# A nanobody against a Pectobacterium DUF3168 protein

How does a protein grip a surface that mixes oily side chains, a negative charge and exposed backbone? It has to cover the first closely while giving the polar groups something in exchange for their water. That was the problem posed by this site on a DUF3168 domain-containing protein from Pectobacterium.

The target sequence was: MTETDIYPLISDLSGGNVYPYIIPLNAEGEPAISPPWVVFSFVSQPSADVLCGPAETTSSVQFDVYAKTIAQAREICAEVIAALSPLAPGNQMLTQGHDTESSLYRCTAELQFID

The starting nanobody was: QVQLVESGGGLVQAGDSLRLSCAASGRTSNVIMMAWFRQAPGKEREFVAAILRRLGFPYYADSVRGRFTISKDNAKNTVNLRMNSLKSEDTAIYYCAAATPESIRNYLRPSSYNYWGQGTQVTVSS

Co-folded model of the target and the binder:
Amino acid sequence: MTETDIYPLISDLSGGNVYPYIIPLNAEGEPAISPPWVVFSFVSQPSADVLCGPAETTSSVQFDVYAKTIAQAREICAEVIAALSPLAPGNQMLTQGHDTESSLYRCTAELQFID
Amino acid sequence: QVQLVESGGGLVQAGDSLRLSCAASGRTSNVIMMAWFRQAPGKEREFVAAILRRLGFPYYADSVRGRFTISKDNAKNTVNLRMNSLKSEDTAIYYCAAATPESIRNYLRPSSYNYWGQGTQVTVSS
């Protein structure tokens, strides 16, 4: 599973502000787009028990939604999860936070996909 | 271990066009982004353009937006930089660079890139 399996399902969410790994930056290295936006990345699997490994490939993908309010961040996060239902994700983990530097709220979903 | 080889540099006149190519070889499967940087004499290496390899999302420095186009050719495992409306300020050594998911934090900074080519000279006269 790669970015090309994920992006088409979510590309219209957040007003089209959906990017793999990193959003566009200005010359100062700050966001060049306005919230809300979604960033997604394939995350490393933790070192697992050497006796236990799945026969199939497991991909963990982290989706970070940034918005000016927590309500909007949660709403878009729920839309992301719903849009990915055709891929039958498992092991959903949700977290929320506030980034004081940007003054943005974040909703993060980490989803597992089995190929 | 990724090797990057640039080609297409040369001497051109102001207003001309030029196309640079970067061929990637070796273990490229973990490369998520390829970029062009340039270094003029007496200056630090600066970002020009980048492209996400699988989805083809381009990123440009403001100084080249609208004049330069970055593109990929997955079949040849190459990234190209078409440079139109060249100016004397574009004179520099152009370097190809590649990043992995673990290293990318800020695509504008050279420190985000794991692999570098040897560079190709572009000189824009008059």

All the structures and binding effects here were computed, and none was measured. Residues are numbered sequentially along each chain, without an antibody numbering scheme.

The site comprised a target helix bearing E3, T4 and Y7, a strand bearing Y19 and P20, and a loop running on from Y21. The nanobody's CDR2 loop reached all three, while CDR1 and CDR3 met the target loop. Each candidate was made from the current lead, initially the starting nanobody, and all mutations were in the binder.

## The target loop and the neighboring helix

We begin in CDR3, with R105L and N106L. R105 had only grazed target I22, and N106 had rested against target L25. Predicted binding was much weaker, and the complex could not be modelled reliably. Adding oily groups near an oily loop was apparently not enough.

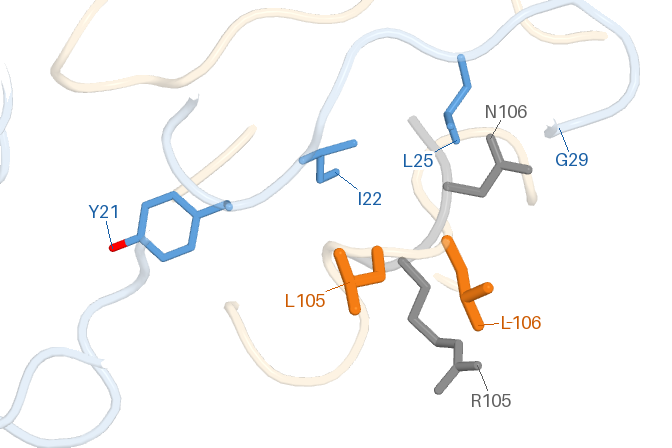
R105L and N106L near target Y21, I22 and L25, with old side chains gray, new ones orange and target residues blue. The close-ups each come from a single predicted structure, whose polar contacts are dashed; the discussion ignores those that don't recur across predictions.

The next candidate combined R54Q and Y107L. R54 had touched target T2 and formed a salt bridge with E3. Y107 had covered target I22, P24 and L25 and hydrogen-bonded to the L25 backbone. The pair was predicted to weaken binding greatly, leaving no dependable pose. Losing the charge, the ring or both could have been responsible.

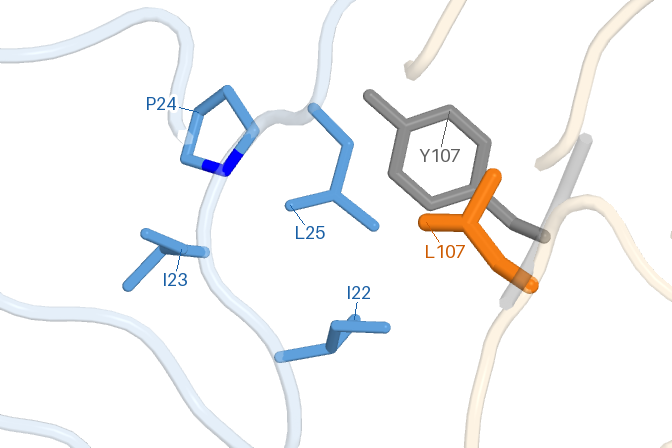
Y107L beside target I22, P24 and L25.

Then came L55D with N106R. L55 had nestled among target E3, T4, Y7 and P20, while N106 had met target L25. This was expected to be a far weaker binder, with no trustworthy placement. An aspartate would plausibly be costly to bury, especially beside the target's glutamate.

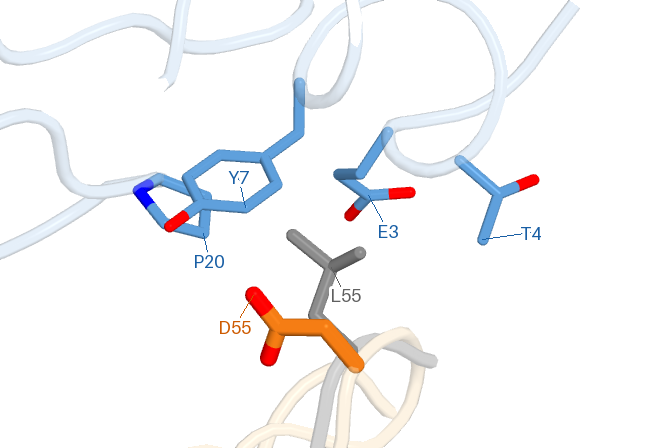
L55D laid onto the earlier pose, among target E3, T4, Y7 and P20.

L55N and Y107S changed that same leucine at the target helix, along with the tyrosine on the target loop. Predicted binding was again much weaker. No reliable contacts emerged, but two small polar side chains probably gave up too much nonpolar surface.

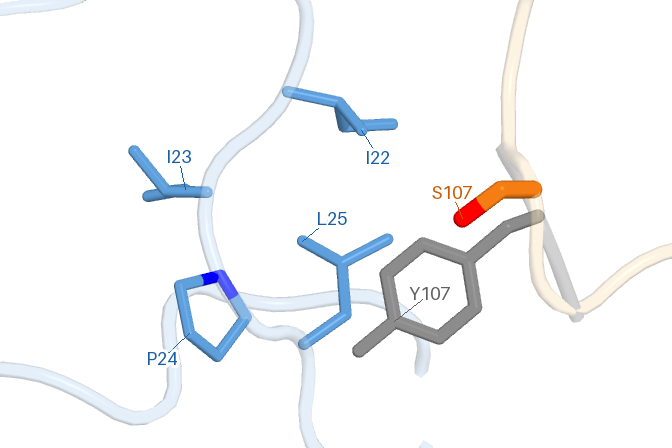
Y107S laid onto the earlier pose, beside target I22 through L25.

## CDR2 across the helix and strand

L55I came with F57M. Besides the leucine at the target helix, this replaced a ring that had lain against target Y7, Y19 and P20. The mutations were predicted to strengthen binding, and this candidate became the current lead. Both new side chains kept their predecessors' partners, so the contacts did not explain the gain, though a subtly better hydrophobic fit might.

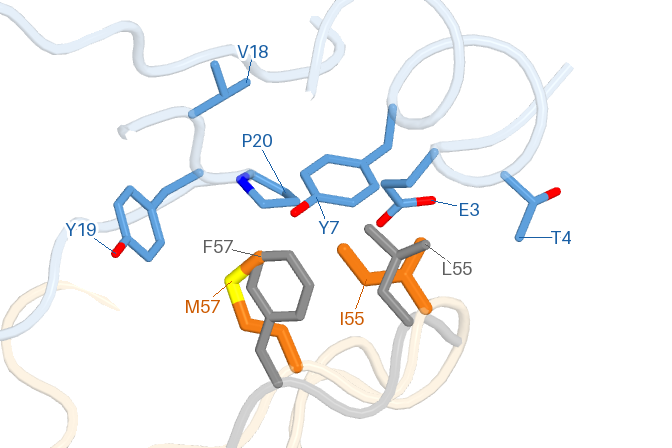
L55I and F57M with target E3, T4, Y7, Y19 and P20.

On that background came L52I and I55V. L52 had touched target P20, and I55 had reached target E3, T4, Y7 and P20. Predicted binding was stronger, and both mutations were carried forward. I52 still met P20, V55 kept only E3 and T4, and binder Y59 gained packing against target I22. Perhaps the two beta-branched residues let CDR2 settle more favorably.

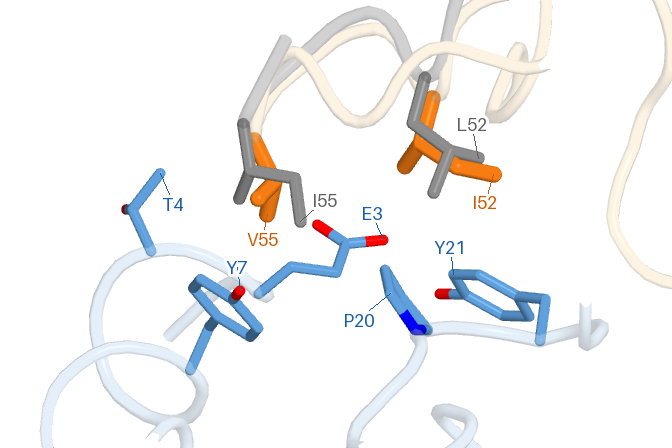
L52I and I55V with target E3, T4, Y7, P20 and Y21.

## Around target E3 and along the loop

I32A and Y107K altered the CDR1 residue touching target Y21 and the tyrosine spanning target I22, P24 and L25. The result was expected to be a much weaker binder, and its pose was uncertain. Alanine offers little surface, and lysine was probably a poor substitute for a flat ring.

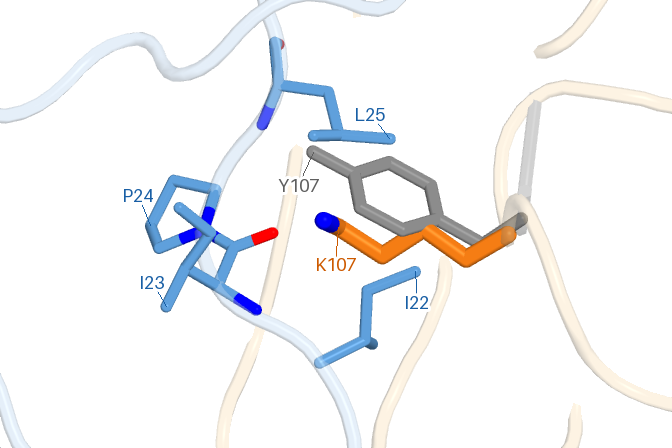
Y107K laid onto the earlier pose, near target I22, P24 and L25.

Two arginines changed in R54H and R105Y. The first had touched target T2 and paired with E3, and the second had brushed target I22. This was predicted to weaken binding. H54 retained T2 but lost E3, while Y105 still hardly reached I22. The missing polar partner for E3 was a plausible cause.

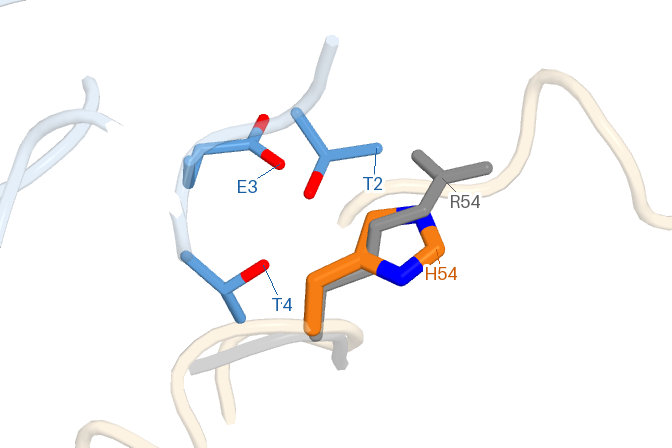
R54H beside target T2, E3 and T4.

I52L, R54Y and N106P arrived together, replacing residues that had contacted target P20, T2 and E3, and L25, respectively. Predicted binding was far weaker, with no credible complex to inspect. Leucine had already been accommodated at 52, which cast more suspicion on the bulky tyrosine or on proline's constraint on the CDR3 backbone.

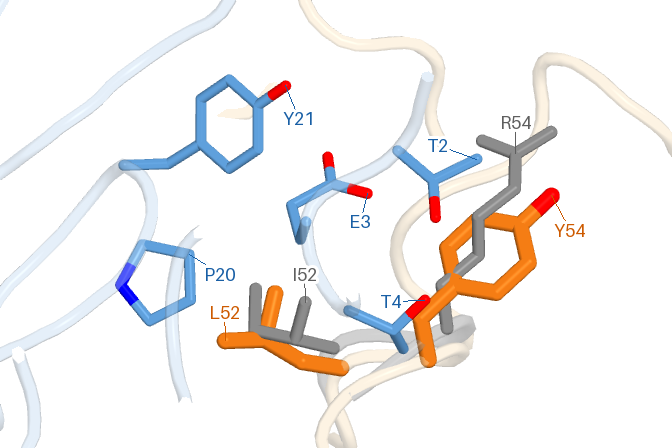
R54Y and I52L with target T2, E3, P20 and Y21.

What about Y107G with L108F? Y107 had lain along the target loop, and L108 had touched target A27. The candidate was expected to be a weaker binder. G107 lost the backbone hydrogen bond and merely skimmed target I22 and L25. F108 now packed against both, and binder Y59 reached target I23, so the neighboring ring may have partly replaced the tyrosine.

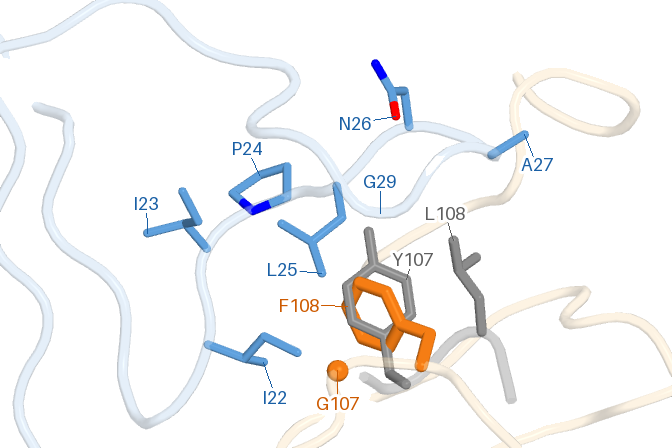
Y107G and L108F with target I22, P24, L25 and A27.

R54L and Y59W changed the partner of target E3 and a tyrosine that had contacted target Y19, I22 and P24, with a hydrogen bond to the I22 backbone. Together they were predicted to weaken binding sharply. L54 kept only target T2, and W59 only P24. Both polar links had gone, and greater hydrophobicity apparently did not compensate.

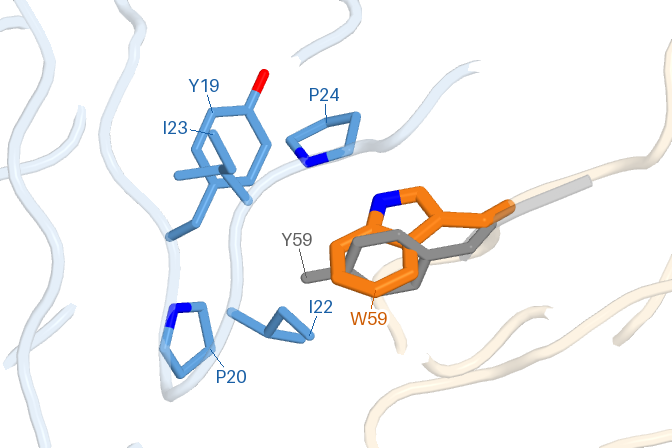
Y59W among target Y19, P20, I22 and P24.

Next were I32F, at the contact with target Y21, and R54K, at the salt bridge to target E3. Predicted binding was much weaker, and no pose could be trusted. Lysine preserved the charge, so the difficulty may have been its different geometry or crowding by the new ring.

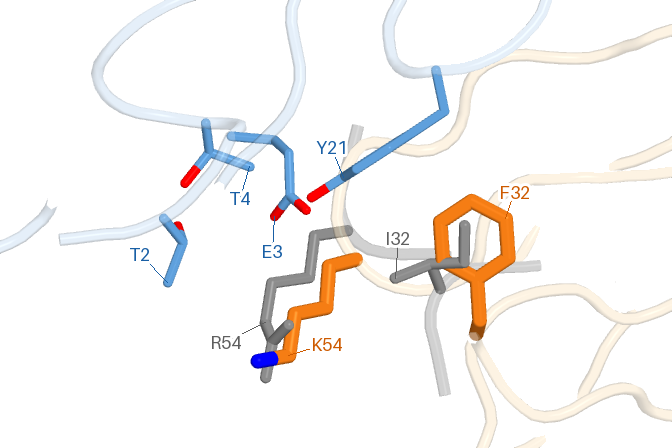
I32F and R54K with target T2, E3 and Y21.

V55N and Y107W replaced the valine against target E3 and T4 and the tyrosine bonded to the target L25 backbone. This was expected to be a far weaker binder. Its placement was unresolved, but polarity at 55 and excess bulk at 107 were both reasonable suspects.

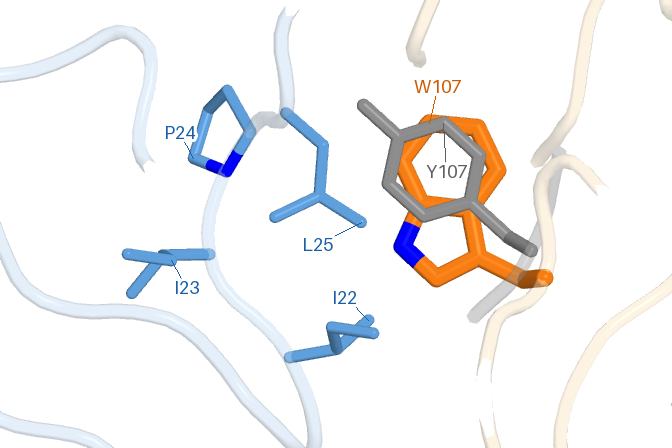
Y107W laid onto the earlier pose, alongside target I22 through L25.

## The strand contacts and the flanks of CDR3

Another candidate carried R54S, M57F and I104L. R54 had engaged target T2 and E3, M57 had covered target Y7, Y19 and P20, and I104 had lacked a steady contact. The combination was predicted to weaken binding greatly. S54 hydrogen-bonded to E3, F57 kept methionine's partners, and L104 grazed target I22. These modest contact changes did not readily explain so large a loss.

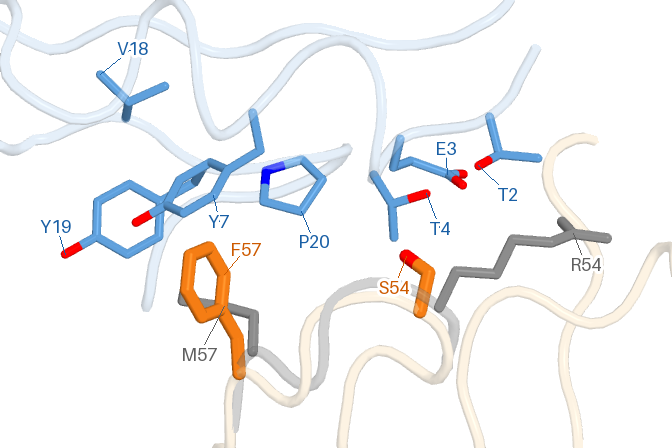
R54S and M57F with target E3, Y7, Y19 and P20.

I52F and Y107F changed the isoleucine on target P20 and the tyrosine on the target loop. Predicted binding was far weaker, without a reliable structure. A ring at 52 might have crowded the target strand, or the hydroxyl at 107 might have been missed.

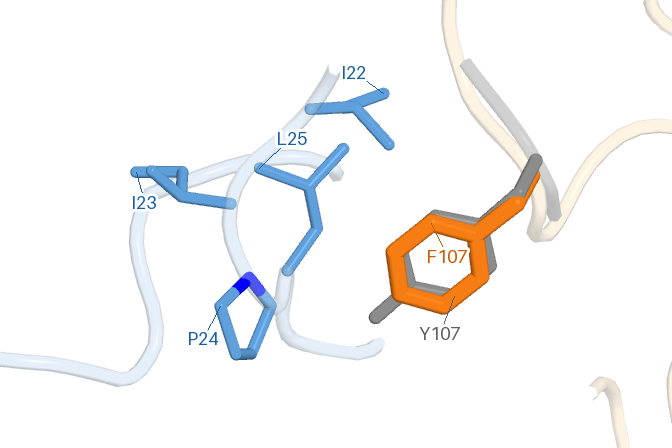
Y107F next to target I22, P24 and L25.

Then came V55I, M57F and A99P. V55 had touched target E3 and T4, M57 had met target Y7, Y19 and P20, and A99 had made no lasting contact. This candidate was expected to be a stronger binder and became the current lead. I55 added target Y7, F57 kept the same partners, and P99 still had no steady contact.

Elsewhere, binder Y59 gained a hydrogen bond to the target P20 backbone, and I104 settled against target I22. Binder L108 shifted from target A27 to L25, while Y107 lost target P24. Proline may have reshaped CDR3, but no mutation could be credited alone.

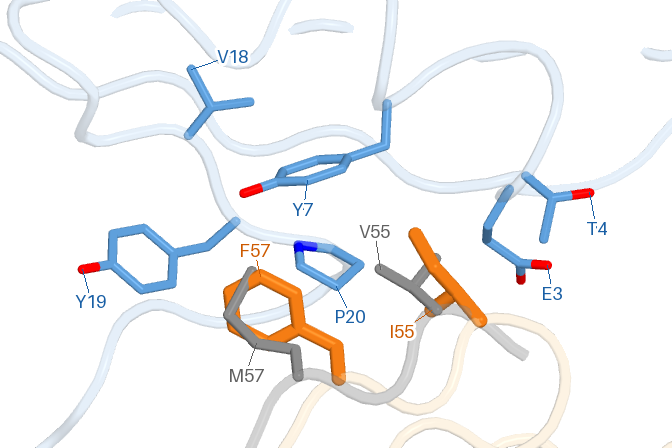
V55I and M57F with target E3, T4, Y7, Y19 and P20.

R54S was then paired with S103N. R54 had packed against target T2 and E3 and formed its salt bridge, whereas S103 had no steady partner. Predicted binding was essentially unchanged, and the current lead stayed. S54 hydrogen-bonded to E3, suggesting that a neutral donor could suffice here. The earlier loss involving R54S may therefore have reflected I104L or the different background.

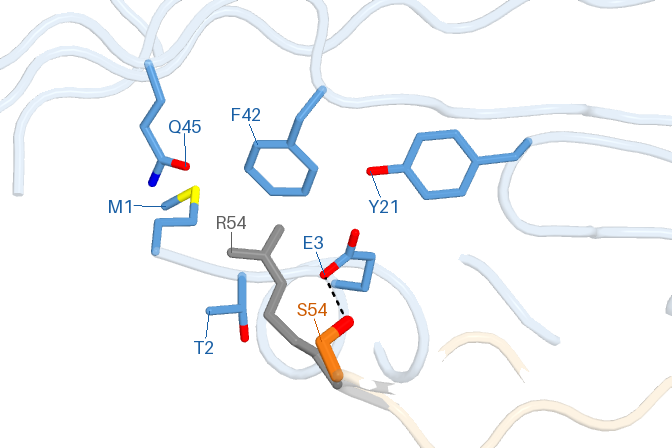
R54S near target M1, T2 and E3.

## The whole interface

The best design was the one reached with V55I, M57F and A99P: QVQLVESGGGLVQAGDSLRLSCAASGRTSNVIMMAWFRQAPGKEREFVAAIIRRIGFPYYADSVRGRFTISKDNAKNTVNLRMNSLKSEDTAIYYCAAPTPESIRNYLRPSSYNYWGQGTQVTVSS

It differed from the start by L52I, L55I and A99P, since position 57 had returned to phenylalanine. Its predicted binding was much stronger than the starting nanobody's, and its interface was modelled with confidence.

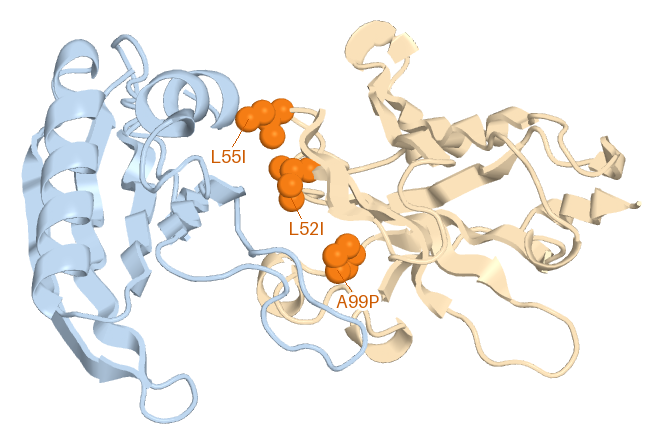
The final complex, with the target pale blue, the binder pale orange and side chains that differ from the start as orange spheres.

So what did this target want? Mutations always came in groups, so the lessons are inferences. Over the target helix and strand, the predictions favored hydrophobic CDR2 residues: isoleucine at 52, isoleucine or valine at 55, and phenylalanine or methionine at 57. Target E3 seemed best served by a polar partner at binder position 54, either arginine or, in one background, serine.

Along the target strand and loop, the predictions favored binder Y59 and Y107, each combining ring packing with hydrogen bonding to the backbone. Binder I32, I104 and L108 supplied the surrounding nonpolar contacts, with P99 possibly shaping CDR3. The combinations to avoid, by these predictions, were those that put a polar residue at 55, introduced a ring at 32 or 52, or replaced N106 or either tyrosine.